Side-chain recognition between a minibinder and a flavoprotein-like C-terminal domain

The target was a fumarate reductase/succinate dehydrogenase flavoprotein-like C-terminal domain-containing protein from a Deltaproteobacteria bacterium. Its binding site combined a helical face, bearing aliphatic, aromatic and charged side chains, with neighbouring strands and loops.

Target sequence, possibly one domain of the protein: MLQQRLQKIMDEYVGGVGTWYMTSKYMLEEGFYYLGLLKEDSYHMCAENLHELLRAWENFHRILAGEAHARHIHFREETRYPGYYYRGDFLAIDDENWKCFVNSTYDKETGEWNVFKREYHQLIP

Starting minibinder, 92 residues with four helices: GPITPEELQEIIAELQEMVADAEEALANAESEREAFFAQSDLDRWSEYLEIAQANLPRAEAGDFTPEDLIELFRDALLENMEYSDEYLHYFH

Folding the sequences together gives this model.
Amino acid sequence: MLQQRLQKIMDEYVGGVGTWYMTSKYMLEEGFYYLGLLKEDSYHMCAENLHELLRAWENFHRILAGEAHARHIHFREETRYPGYYYRGDFLAIDDENWKCFVNSTYDKETGEWNVFKREYHQLIP
Amino acid sequence: GPITPEELQEIIAELQEMVADAEEALANAESEREAFFAQSDLDRWSEYLEIAQANLPRAEAGDFTPEDLIELFRDALLENMEYSDEYLHYFH
Repeated sequence: MLQQRLQKIMDEYVGGVGTWYMTSKYMLEEGFYYLGLLKEDSYHMCAENLHELLRAWENFHRILAGEAHARHIHFREETRYPGYYYRGDFLAIDDENWKCFVNSTYDKETGEWNVFKREYHQLIP
Repeated sequence: GPITPEELQEIIAELQEMVADAEEALANAESEREAFFAQSDLDRWSEYLEIAQANLPRAEAGDFTPEDLIELFRDALLENMEYSDEYLHYFH
């Protein structure tokens, strides 16, 4: 249920087969709203029985990673990864500004994402 | 209601299975990138296993709920959590 909702949100707002992998600033911001609702629902998840507890937990992690993905695409104002997504409002590669990795952190207390550039020097930790 | 010790031990068995699966993925990794992400999965599931095992005394005392367990998992996940493009492409 939550996993199907996540996939529909990502496909519709962040770029999937049904949208020809196309997204934009406004589509992503609409996606943030629905991802926020989904994350809120996942916070209130109490497993009706304990053998489903870990499955419910895996869904929370996937929701958080999905939102991180959307926020990275929102932050990166270019199209560098054709075949994964297109920023319809920024169709070109922009090596002057975006020849870099993007990283993010999430603050569970404030609900705020911090998204930032990271140089290409090395593999991630 | 509270998790019984028997129920928590069932959860521990499932976590041990997730750890074993991550260990197998690490052993079967065909690149440094695959090994890095498989190690990350292994570390994460191992931490959840340690959390569950450490709380067996609370379950025996009747003082440990499913909500308590999920909160501990959430805190472990979100403490110093940082996502990278490389990690997110791994899940994509």

All structures were computed, and so was every verdict on whether binding rose, fell or held steady; nothing was measured. Each trial modified the best design so far, called the reference, and was compared with it. Residues below belong to the binder unless identified as the target's.

Trial 1 combined F36→E and E82→L. F36, in helix 2, had rested on target I124 and P125, while loop residue E82 hydrogen-bonded to target N103. The pair was expected to reduce affinity. E36 found no lasting contact, and L82 lay against target N103 and F116. Leucine's inability to keep the hydrogen bond may have contributed.

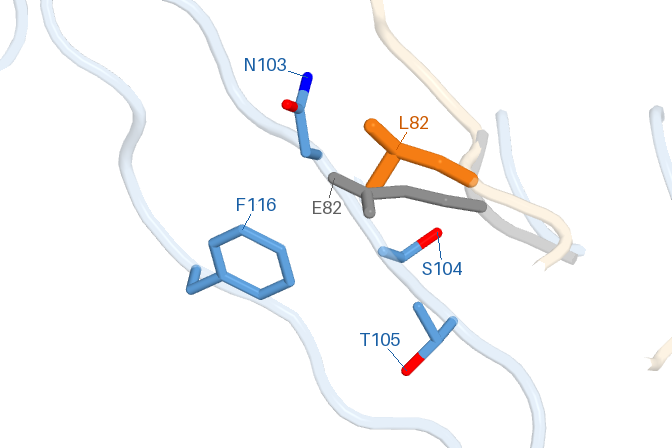
E82→L beside target N103 and F116, with the old side chain gray, the new one orange and target residues blue. These views use one predicted model apiece and draw its polar contacts as dashes; the text goes by what most predictions agree on, which may be fewer bonds.

Trial 2 made F73→D and R74→Y in helix 3. Both original residues had touched target W57, and R74 also reached target Y43 and F60. A large reduction in affinity was expected, and the binder could not be placed reliably. Forcing a carboxylate against a hydrophobic surface was a plausible cause, although the tyrosine's effect could not be separated.

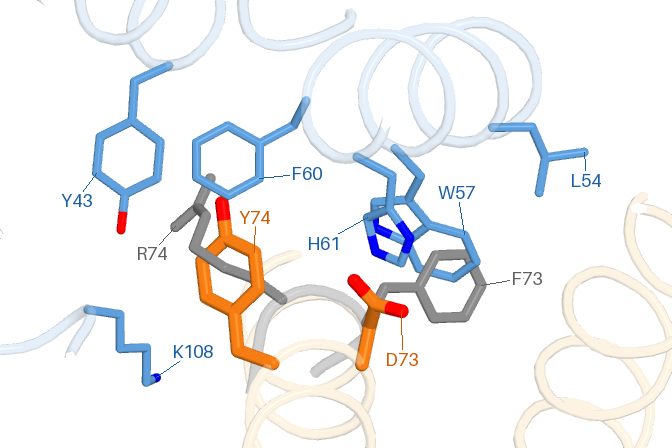
F73→D and R74→Y near target Y43, W57 and F60.

Trial 3 introduced E14→D, at a helix 1 contact with target L54, and F36→I, opposite target I124 and P125. Affinity was expected to stay about the same, and the reference was kept. D14 still met target L54, whereas I36 made no stable contact, suggesting that the F36 contacts were dispensable.

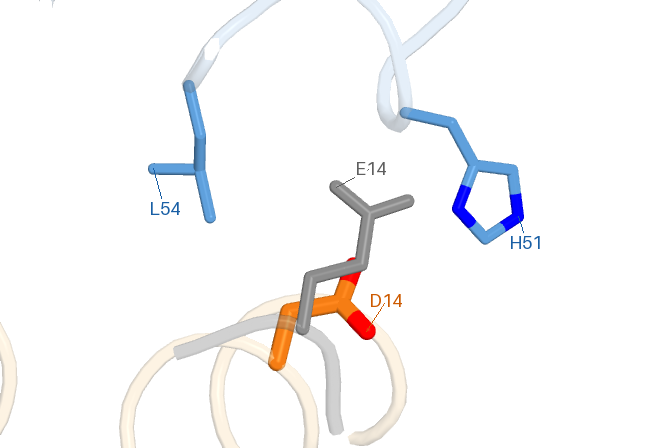
E14→D with target H51 and L54.

Trial 4 joined I11→L, Y48→L and L78→A. I11 had touched target L50 and L53, Y48 had lain against and hydrogen-bonded to target W57, and L78 had met target K108. Together they were expected to reduce affinity sharply. No dependable binding geometry emerged, so the loss of the tyrosine's ring and hydroxyl remained only one possible explanation.

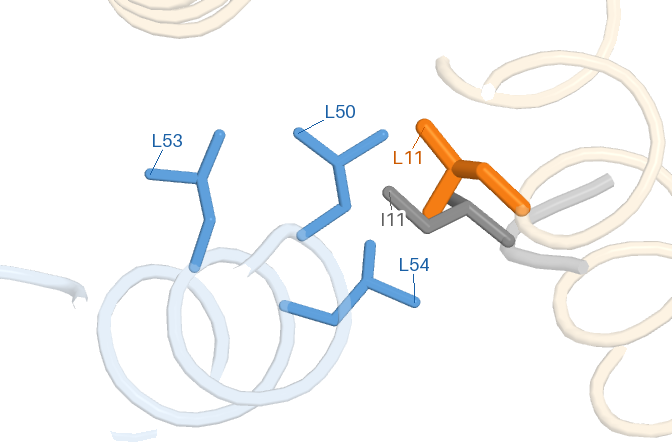
I11→L with target L50, L53 and L54.

In trial 5, E82→T altered the hydrogen-bond partner of target N103, and Y87→S altered a helix 4 residue that only grazed target H61. The expected result was much lower affinity. T82 touched target N103 without the bond, S87 had no stable partner, and nearby L88 and F91 each lost a contact. The tyrosine may have helped seat helix 4.

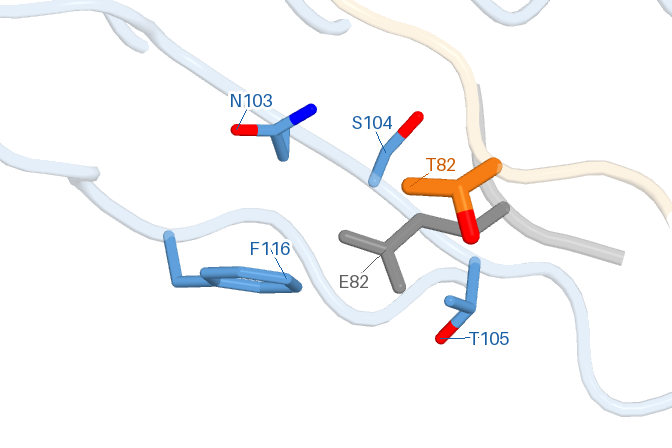
E82→T beside target N103 and T105.

Trial 6 paired F37→W, at a contact with target I124, with Y87→R, near target H61. These substitutions were expected to reduce affinity greatly. Neither new side chain engaged the target steadily, and L88 and F91 lost the same contacts as in trial 5, again suggesting a positioning role for Y87.

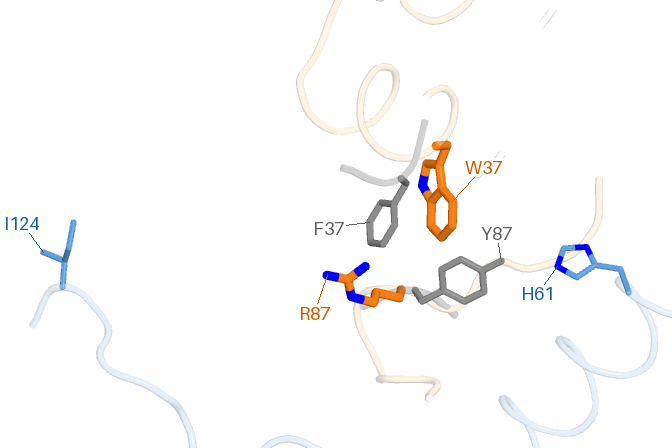
F37→W and Y87→R with target I124 and H61.

Trial 7 comprised I70→T, E86→D and Y87→R. I70 had leaned on target L53 and W57, E86 had formed a salt bridge with target R118, and Y87 had brushed target H61. Reduced affinity was expected. T70 touched target C46 and W57, R87 found no steady partner, and D86 lost the bridge, perhaps because aspartate was too short.

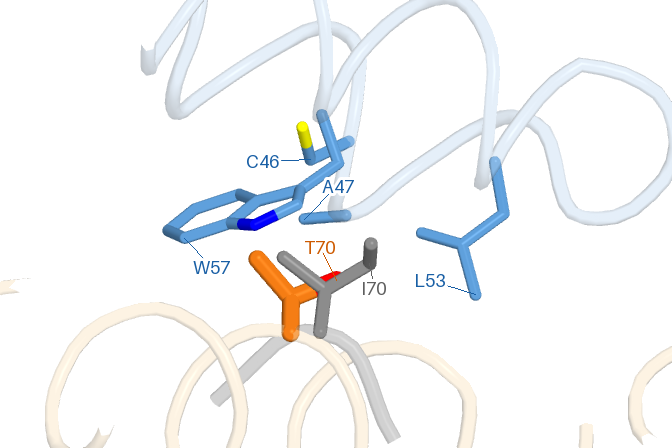
I70→T among target C46, L53 and W57.

Trial 8 replaced two leucines through L15→A and L78→H, at contacts with target L54 and K108 respectively. The combination was expected to reduce affinity. A15 lost its contact, H78 scarcely reached target K108, and E82 parted from target N103. New polar contacts elsewhere apparently did not compensate for these losses.

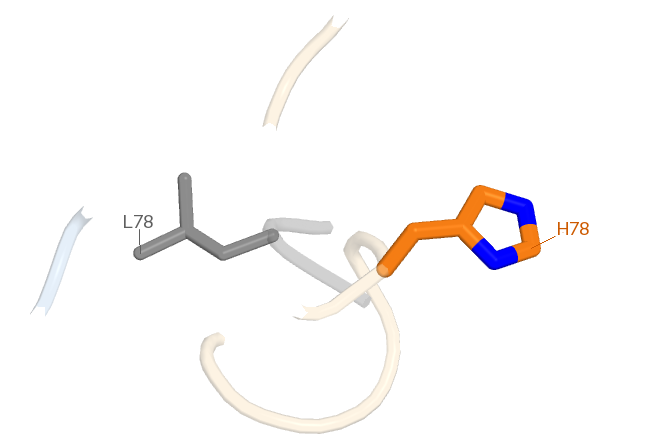
L78→H, with the old binder superimposed on the new pose.

Trial 9 made I11→L, Y48→M and S84→E. I11 had met target L50 and L53, Y48 had hydrogen-bonded to target W57, and loop residue S84 had skimmed several target residues, including R118. Affinity was expected to fall. L11 touched target L50 and L54, and E84 gained a salt bridge to target R118. M48 stayed against target W57 without the hydrogen bond, a loss that may have outweighed the new charge pair.

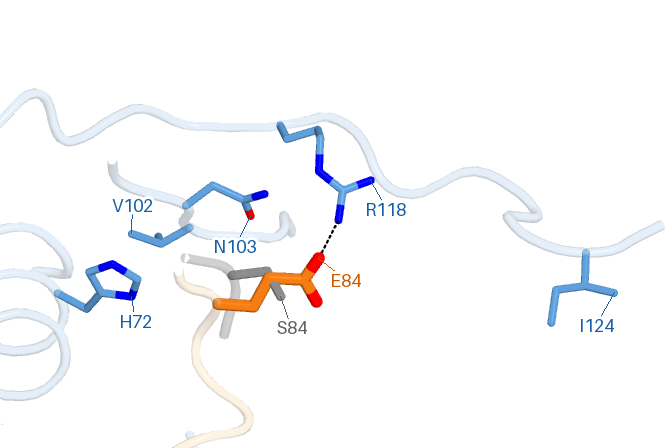
S84→E near target H72, N103 and R118.

Trial 10 introduced F73→W and R74→M, where phenylalanine had touched target W57 and arginine had spanned target Y43, W57 and F60. This pair was expected to enhance affinity, and both substitutions entered the reference. W73 covered target L53 and L54 as well as W57. M74 kept the arginine's partners and added target K108, which also gained a salt bridge from E71. The larger ring probably filled the hydrophobic surface better, while removing a positive charge near the lysine may also have helped.

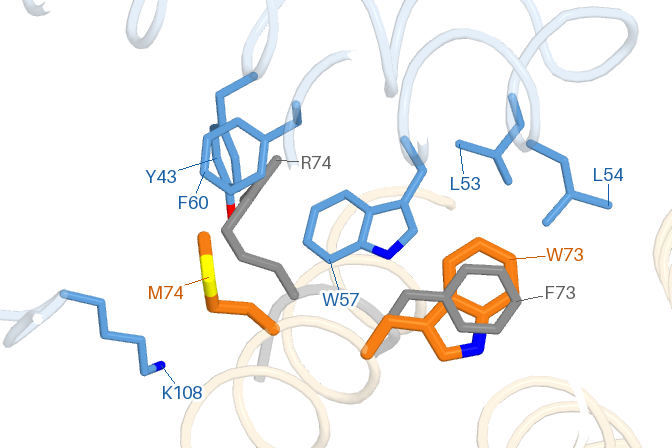
F73→W and R74→M with target L53, L54, W57 and K108.

Trial 11 tested L69→F and Y87→L, at positions in only light contact with target L53 and H61 respectively. A steep drop in affinity was expected. F69 settled against target L53, L87 grazed target A65 and A68, and L88 lost target A68. Disturbance of helix 4 was possible, but the contacts did not explain so large an effect.

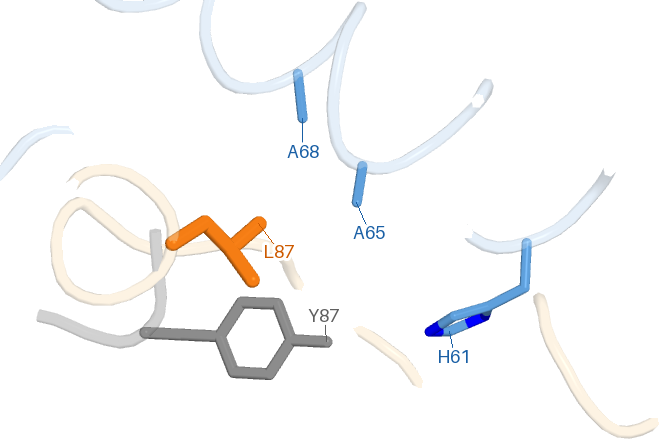
Y87→L near target H61, A65 and A68.

In trial 12, L77→M changed a neighbour of target H61, and E82→R changed the hydrogen-bond partner of target N103. The two were expected to reduce affinity markedly. M77 reached target W57, H61 and L64, but R82 lost the bond and adjacent Y83 left target A65 and A68. The charge reversal may have unsettled the loop.

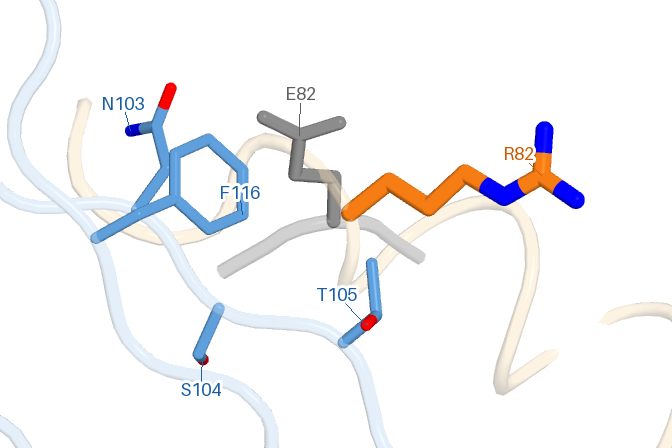
E82→R beside target N103, T105 and F116.

Trial 13 combined L69→A, at a marginal contact with target L53, and L77→M, against target H61. Much weaker binding was predicted. A69 hardly touched the target, M77 spread across target W57, F60 and H61, and W45 lost a hydrogen bond to target E58. Both designs containing M77 thus fared poorly despite its wider reach, suggesting a less suitable shape, although it was never tested alone.

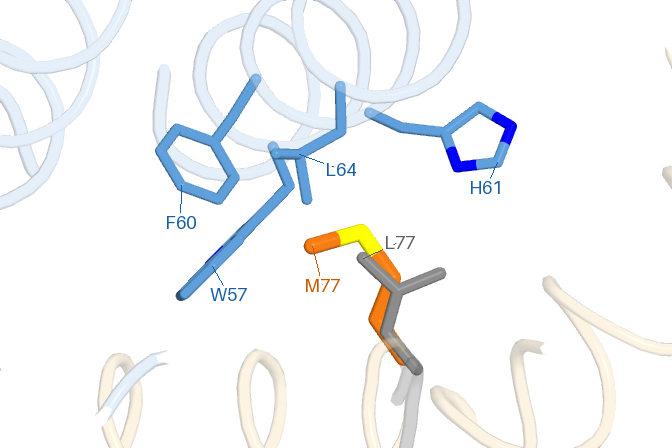
L77→M among target W57, F60, H61 and L64.

Trial 14 brought in L15→W and S84→Y. L15 had rested on target L54, and S84 had lightly touched target H72, V102, N103 and R118. The substitutions were expected to reduce affinity severely. The complex could not be modelled with confidence; either large ring might have crowded the interface.

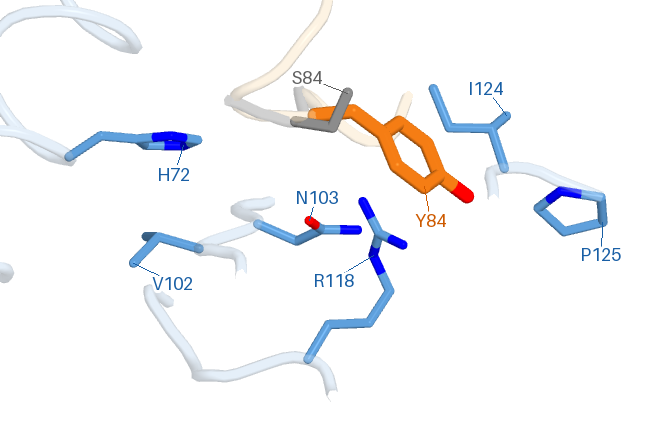
S84→Y near target H72, V102, R118 and I124.

Trial 15 coupled E82→T with D85→L. E82 had bonded to target N103, while D85 had made a salt bridge to target R76 and hydrogen bonds to target H72 and the backbone of target V102. A large loss of affinity was expected. T82 only brushed target S104 and T105, and L85 held no stable contact. Dismantling this polar network was the likely cost.

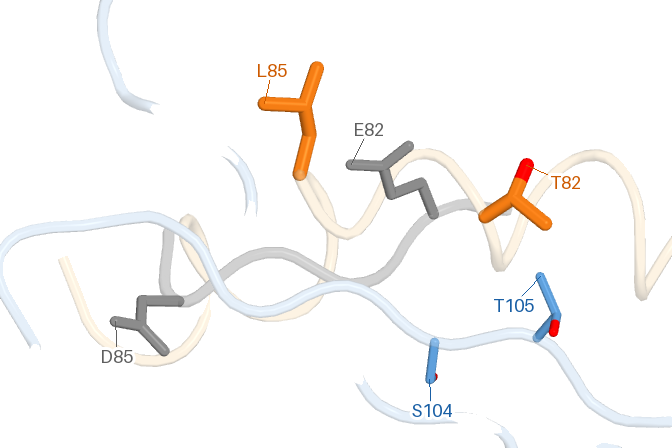
D85→L and E82→T with target S104 and T105, the old binder superimposed on the new pose.

Trial 16 changed the loop through M81→Y, Y83→F and S84→P. M81 and S84 had made only glancing contacts, whereas Y83 had nestled among target L64, A65, A68 and W113, its backbone bonded to that of target S104. Enhanced affinity was expected, and all three were carried forward. F83 preserved those interactions, P84 met target I124, and Y81 skimmed target S104 and T105. Proline may have stiffened the loop, and phenylalanine may have spared a hydroxyl from burial, but their individual contributions were unresolved.

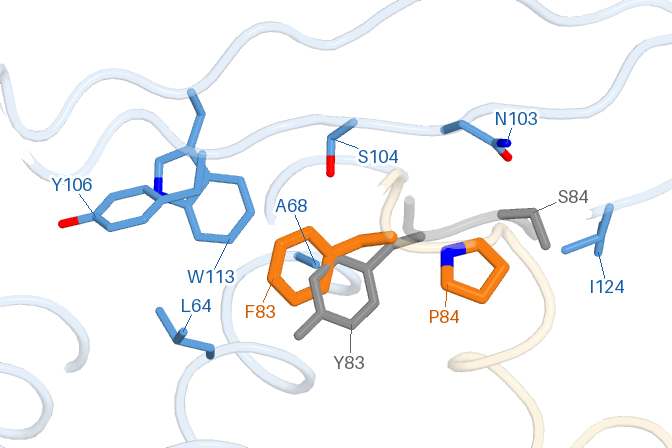
Y83→F and S84→P with target L64, A68, W113 and I124.

Trial 17 made F36→M, R44→H and E82→A. F36 had touched target I124, R44 had formed a salt bridge with target E58, and E82 had hydrogen-bonded to target N103. The set was expected to reduce affinity. All three interactions disappeared, although H44 remained against target H61. Given trial 3, the polar losses seemed the likelier cause.

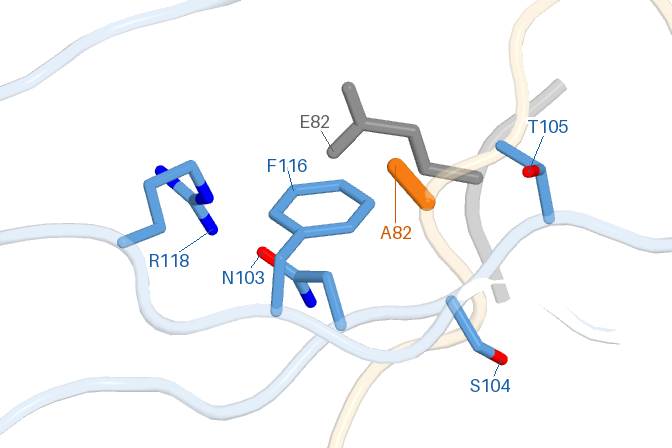
E82→A beside target N103, S104 and T105.

Trial 18 paired E82→D with H89→F. E82 had engaged target N103 and F116, and H89, in helix 4, had touched target Y84. Affinity was expected to rise, and this design became the reference. D82 lay against target N103 without the hydrogen bond, while F89 extended across target Y84, L123 and I124. The broader hydrophobic contact plausibly helped. The bond at position 82 was evidently not essential, so earlier substitutions there may instead have suffered from losing the negative charge.

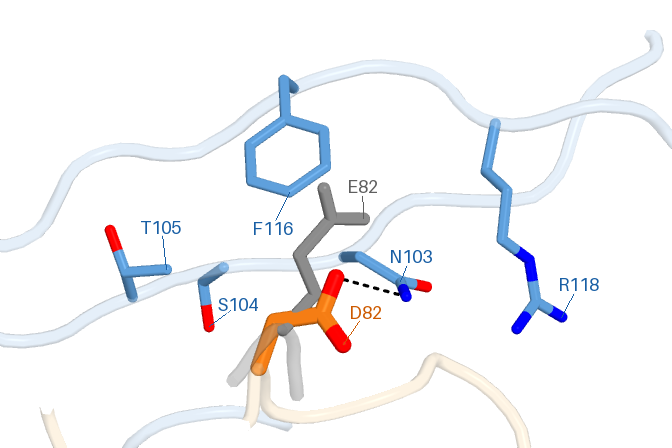
E82→D near target N103, F116 and R118.

Trial 19 introduced W73→Y and Y87→H. W73 had covered target L53, L54 and W57, and Y87 by now hydrogen-bonded to target H61 and touched target A65. The pair was expected to reduce affinity substantially. Y73 retained only target W57, and H87 had no lasting contact. The smaller rings probably left both patches poorly covered.

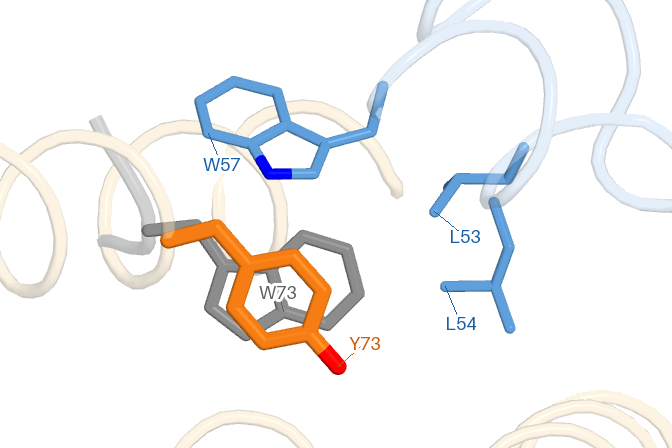
W73→Y with target L53, L54 and W57.

The best design was that of trial 18, carrying F73→W, R74→M, M81→Y, E82→D, Y83→F, S84→P and H89→F. Its interface was modelled with confidence, and its predicted affinity was far above that of the start.

Final sequence: GPITPEELQEIIAELQEMVADAEEALANAESEREAFFAQSDLDRWSEYLEIAQANLPRAEAGDFTPEDLIELWMDALLENYDFPDEYLFYFH

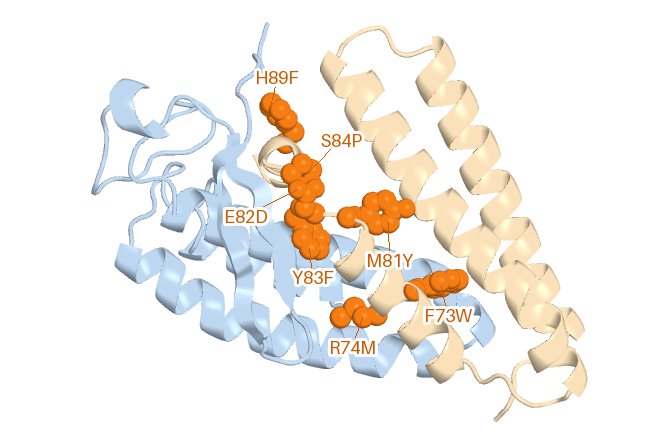
The final complex, with the target pale blue, the binder pale orange and side chains that differ from the start as orange spheres.

The predictions favored broad hydrophobic coverage of the target's helical face around L53, L54, W57 and F60. The binder supplied it with tryptophan at 73 and methionine at 74, supported by Y48 and aliphatic residues at 15, 70 and 77. In the loop, the predictions favored an acidic residue at 82, phenylalanine at 83 and compact proline at 84. Helix 4 did best with D85 and E86 facing target R76 and R118, tyrosine at 87 beside target H61, and phenylalanine at 89 against target Y84, L123 and I124.

Because substitutions always came in groups, these preferences were inferences. The choices to avoid, on the same evidence, were a charged or smaller residue at 73, methionine at 77, a bulky ring at 84, loss of the acid at 82 or 85, and replacement of either Y48 or Y87.